The target is corrinoid adenosyltransferase, an enzyme that attaches an adenosyl group to the cobalt of vitamin B12 and related compounds. The site combines an exposed loop, the faces of neighbouring helices and the C-terminal tail, and the starting binder was a helical miniprotein of 70 residues.

Target sequence: MRIYTRSGDKGKTSLIYGTRVAKNDVRVEAYGTCDEANSLIGLAVSHLSKSDWPESDRFLAGMHRIQTILFHVGAELATPKEKEVTWKLTDDHINELETQIDEWDEQLPALKNFILPSGTPAAAGLHAARTVVRRAERLAVALQDELPNERVISYLNRLSDFLFVAARYANLKTGGEELPLKADV

Starting binder: MSARDRRIRRALERLLAAFRYQGNDDDADIAEEALESGDPEKFRRALRYVRKKYGEFEYVQELQKEIERQ

Predicted complex (target, then binder):
Amino acid sequence: MRIYTRSGDKGKTSLIYGTRVAKNDVRVEAYGTCDEANSLIGLAVSHLSKSDWPESDRFLAGMHRIQTILFHVGAELATPKEKEVTWKLTDDHINELETQIDEWDEQLPALKNFILPSGTPAAAGLHAARTVVRRAERLAVALQDELPNERVISYLNRLSDFLFVAARYANLKTGGEELPLKADV
Amino acid sequence: MSARDRRIRRALERLLAAFRYQGNDDDADIAEEALESGDPEKFRRALRYVRKKYGEFEYVQELQKEIERQ
């Protein structure tokens, strides 16, 4: 019995999808990656309630707003260049992320090491979403010449920073432990 | 290149990995550019940058100990 080996077939399949088909594939991947990140945010926050700490209701409302914006970002990535989008990402959307990062940073203890994605299920889930947002950003960069609004790349870049700080904040507020990256093992 | 410069290069390789892992891409780019140059002076410059910004990190302190031990 022999299982076929597909040595070389991978490169041929890629060539069959040429530049134009590859761009369409990248759009599908970009949209799906934003959807995946959004789902992970939803999974992470499903471990939280409005009463877990005094500001948890505000935290959850902020995540809902982020999820709504991320849906629109994904839709914009999937929209052909020649089509008009009805919702547009603005500098204020990016500034909102930065403001929230700064507010949480003031409450968080200074890092004393690189940290692993760890802690409570909510925090770990936010770190998972962060890594997927980083993948979405790479896909958006691949679409850069096709994007009507280059703010999408800035937003995804900032959102990954936001999710890092959000995960740290969630751990602080719910008693999760941040595990350090060890130099030696 | 000196033995110390080789230890700095290795420390930068480990720092590059840690930066990419945590998403500190600007810092990773600095380390990577120095490493790709092969220039010991650029290794030392990149290490000074990292120590200025991350000198309080235990990971960085441990790597510095390895550089000085040998």

Nothing here was measured in the lab; the structures and the binding effects are all computational predictions. Each candidate was one change to the current lead, initially the starting binder. Below, residues numbered up to 70 are the binder's, and those above 100 are the target's.

## Candidate 1: D25E

D25E scored about level with the starting binder and was not kept. In helix 2, both aspartate and glutamate formed a salt bridge with target R134, so the extra reach seemed to offer little.

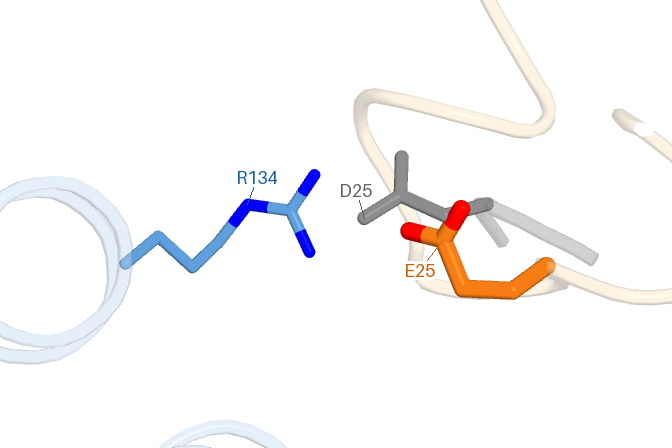
D25E beside target R134, with the old side chain in gray, the new one in orange and target residues in blue. Dashes in these pictures mark polar contacts in a single prediction; only those that persist from model to model count as bonds in the text.

## Candidate 2: G23N

G23N gave a better predicted binder and became the current lead. The glycine, in the loop after helix 1, had only grazed target R134. Asparagine hydrogen-bonded to R130, S160 and D161, as well as the S160 backbone, and rested against R130, R134, S160 and F164. An amide can both donate and accept hydrogen bonds, which probably suited this polar patch enough to outweigh a lost backbone bond between binder E58 and target K112.

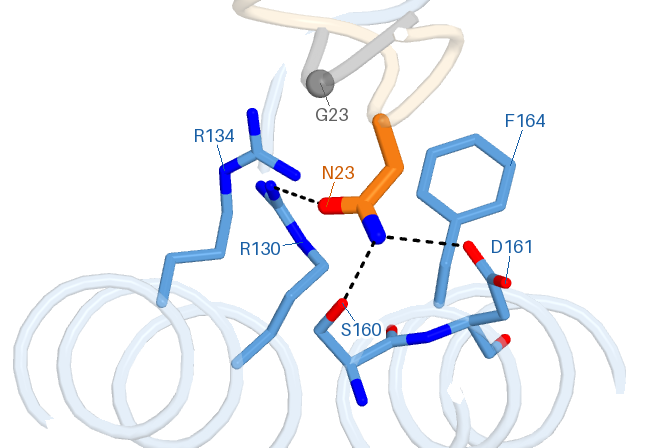
G23N with target R130, R134, S160, D161 and F164.

## Candidate 3: Q22V

Q22V scored far below the current lead. In helix 1, glutamine had lain against target F114 and F164 and hydrogen-bonded to the I115 backbone. Valine's side chain cannot make that bond, a plausible cause, but the binder could not be placed reliably enough to inspect its new contacts.

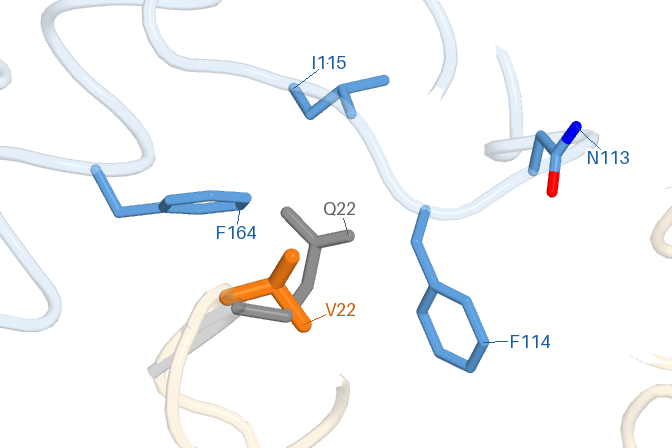
Q22V with target N113, F114, I115 and F164.

## Candidate 4: E66Y

E66Y made no real difference to the prediction and was set aside. It removed a helix 4 negative charge near target D184, but tyrosine found no consistent partner, and the backbone of binder Y21 lost its hydrogen bond to target R130.

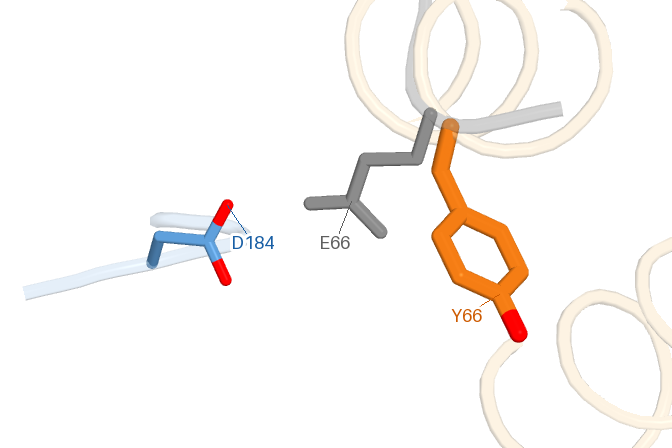
E66Y near target D184.

## Candidate 5: Y21G

With Y21G, the design was expected to be a stronger binder, and it took over as the current lead. The helix 1 tyrosine had leaned on target L116 and P117, with its backbone bonded to R130, whereas glycine only brushed R130 and F164. The contacts do not explain this gain, and glycine usually destabilizes a helix.

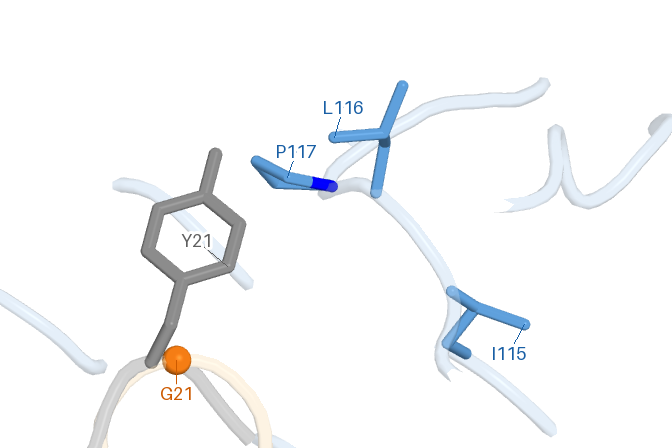
Y21G with target I115, L116 and P117.

## Candidate 6: N23W

N23W produced a much poorer predicted binder. Tryptophan lay against target L111, F114 and F164, giving up asparagine's hydrogen bonds to R130, S160 and D161. Hydrophobic bulk in this loop apparently could not replace the polar network, so N23 stayed.

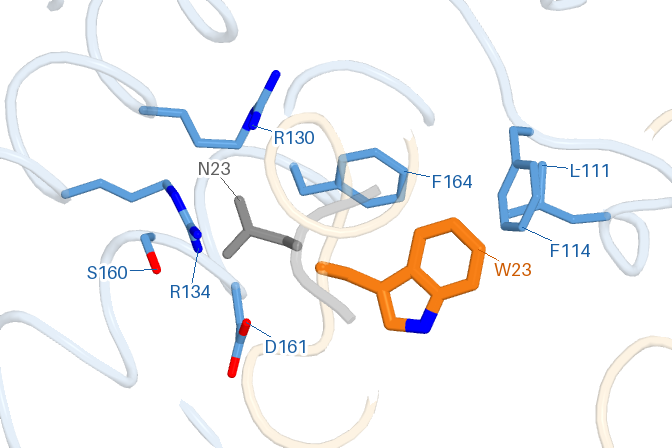
N23W with target L111, F114, R130, R134, S160, D161 and F164.

## Candidate 7: E58R

E58R scored on a par with the current lead and was dropped. Either side chain at this helix 4 position only skimmed target K112 and N113, which may be why reversing the charge mattered so little.

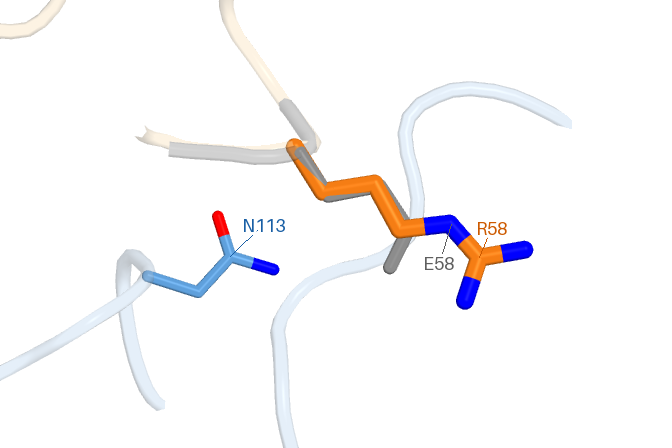
E58R beside target N113.

## Candidate 8: F57L

F57L scored below the current lead. From the loop before helix 4, phenylalanine had covered target L111, K112, N113 and F114, while leucine reached only K112 and F114. Elsewhere, binder E58 gained a hydrogen bond to N113, but N23 lost contact with target R134 and binder R20 approached that like charge. A broad ring probably covered the target loop better.

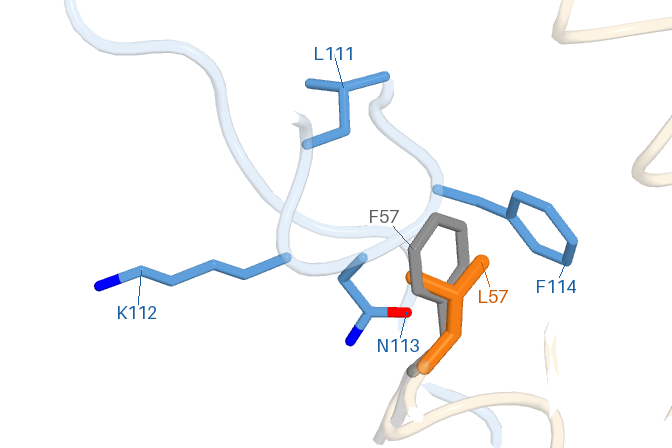
F57L with target L111, K112, N113 and F114.

## Candidate 9: Q22N

Q22N scored above the current lead and replaced it. Asparagine preserved the hydrogen bond to the target I115 backbone and the contact with F114, and it restored the contact with F164 that glutamine had made earlier on. The shorter amide may have fitted more snugly, although binder R20 now sat near the positive charge of target R134.

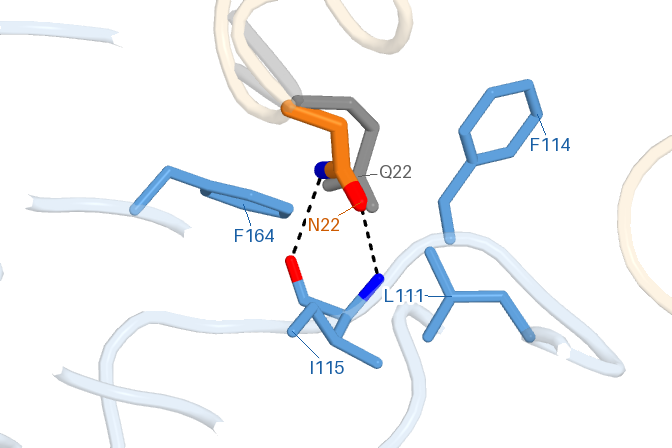
Q22N with target L111, F114, I115 and F164.

## Candidate 10: E66Y

On the new lead, E66Y again left predicted binding essentially unchanged and was not adopted. Glutamate had only a glancing contact with target A183, and tyrosine had no lasting one, suggesting a position at the rim of the interface.

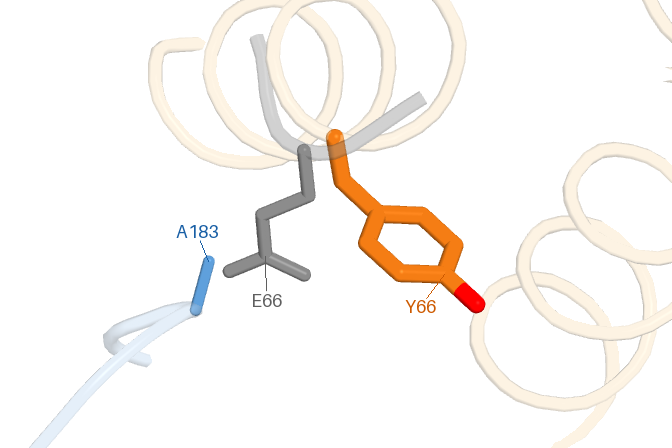
E66Y near target A183.

## Candidate 11: N22S

The N22S variant was expected to be a weaker binder. Serine lost the hydrogen bond to the target I115 backbone and scarcely reached F114 and F164. Among other shifts, binder N23 left F164 and E66 approached the like charge of D184, while R20 traded its repulsion with R134 for a backbone hydrogen bond. Serine was probably too short to do the amide's job.

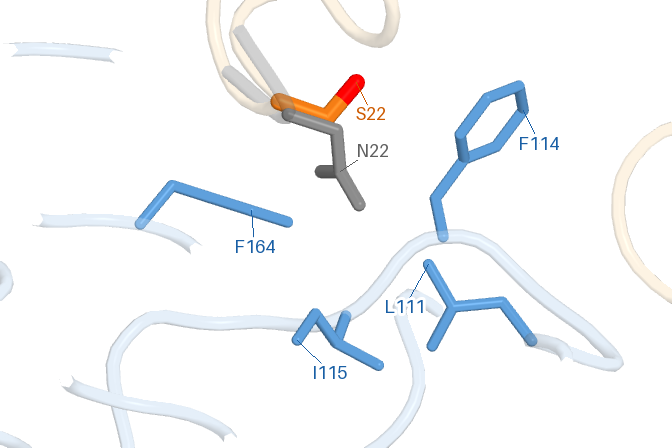
N22S with target L111, F114, I115 and F164.

## Candidate 12: Y59Q

Y59Q made a far poorer predicted binder. The helix 4 tyrosine had spanned target F114 and the tail residues L181, K182 and A183, with its backbone bonded to N113. Glutamine touched N113, F114 and A183 and hydrogen-bonded to the backbones of F114 and L181, while binder N23 lost its packing against R134 and S160. The new bonds apparently could not compensate for the missing ring.

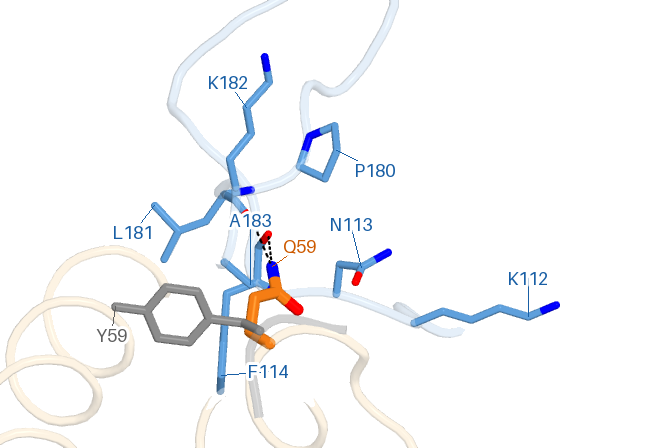
Y59Q with target K112 to F114 and P180 to A183.

## Candidate 13: V60I

V60I was roughly tied with the current lead, which stood. Valine and isoleucine in helix 4 both made only marginal contact with target F114, so the added carbon seemed to fill nothing useful.

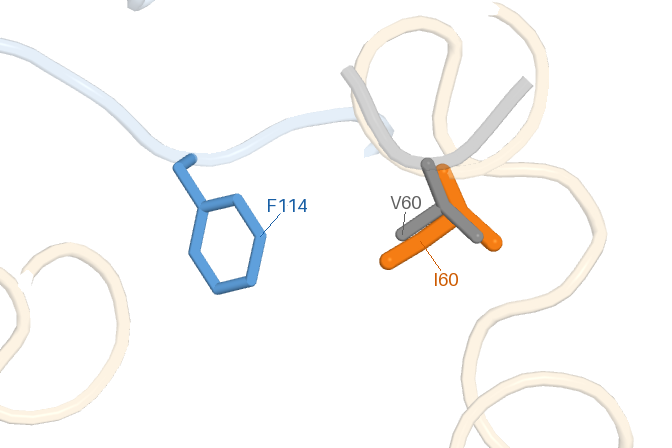
V60I near target F114.

## Candidate 14: Y59N

Y59N scored far below the current lead. Like glutamine, asparagine bonded to the backbones of target F114 and L181, but it no longer packed against the tail. Binder Y54 gained contact with F114 as L15 lost it, and N23 came away from R134. Again, an amide looked like a poor substitute for a large nonpolar surface.

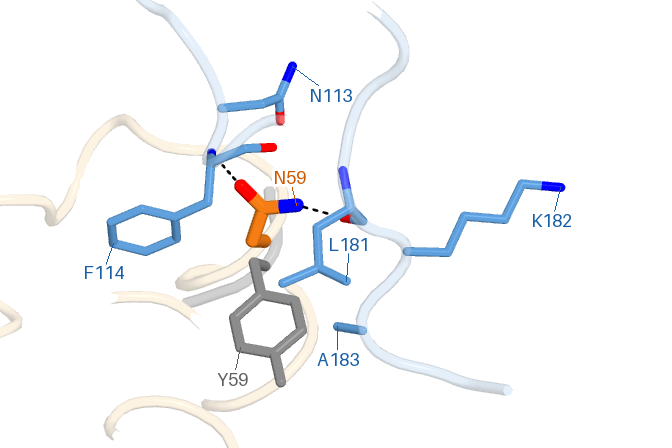
Y59N with target N113, F114, L181, K182 and A183.

## Candidate 15: F57W

F57W gave a comparable predicted binder, so phenylalanine stayed. Tryptophan covered the same target stretch, L111 through F114. Taken with the leucine result, this suggested that an aromatic face mattered here, but a larger one added nothing.

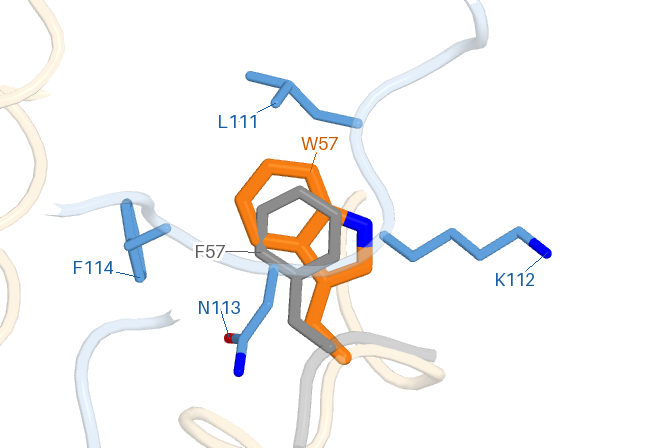
F57W with target L111, K112, N113 and F114.

## Candidate 16: Y59L

With Y59L, a weaker binder was expected, though the drop was smaller than for the amides. Leucine retained target F114 and A183 but lost L181, K182 and the backbone bond to N113. Binder Y54 and E58 picked up contacts with the target loop, while L15 and N23 shed some of theirs. Hydrophobic character probably preserved part of tyrosine's role without matching its reach.

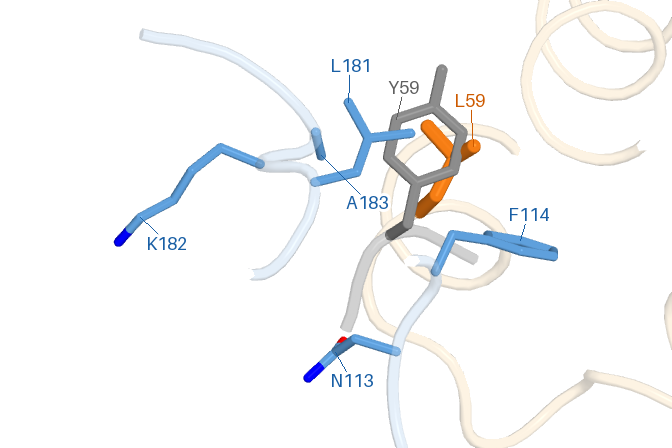
Y59L with target N113, F114, L181, K182 and A183.

## Candidate 17: E56D

E56D scored much the same as the current lead and was not retained. This loop position had formed a salt bridge with target K112 in the starting binder, but by now either acid hardly met it.

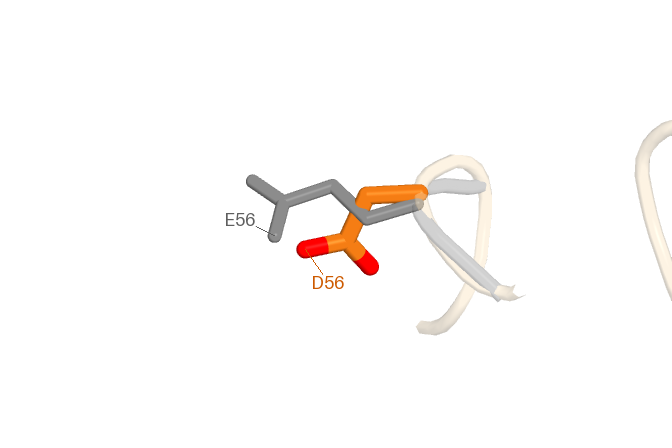
E56D, with no target residue close enough to be drawn.

## The final design and what the target wants

The best design was candidate 9, carrying Y21G+Q22N+G23N, and it scored far above the starting binder with a confidently predicted interface.

Final binder: MSARDRRIRRALERLLAAFRGNNNDDDADIAEEALESGDPEKFRRALRYVRKKYGEFEYVQELQKEIERQ

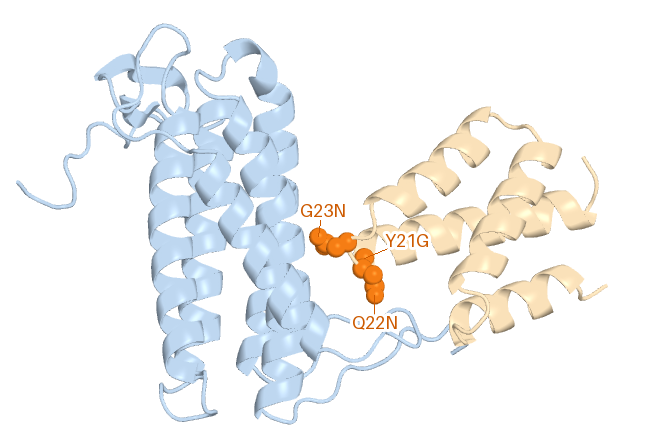
The whole final complex, with the target in pale blue, the binder in pale orange and the side chains that differ from the start as orange spheres.

The predictions favored a binder that surrounded target F114 with nonpolar side chains, here L15, A18, F19, F57 and Y59, of which only the last two were varied. Position 57 did best with an aromatic ring, either phenylalanine or tryptophan, and position 59 with a tyrosine linking the target's loop to its tail. Next to this patch, short amides were preferred: N22 to reach the I115 backbone, and N23 to engage R130, S160 and D161. Glycine was favored over tyrosine at 21 for unclear reasons, and either acid at 25 paired with R134.

The predictions argued against valine or serine at 22, tryptophan at 23, leucine at 57 or 59, and especially amides at 59. The changes tried at the peripheral positions 56, 58, 60 and 66 offered no predicted gain.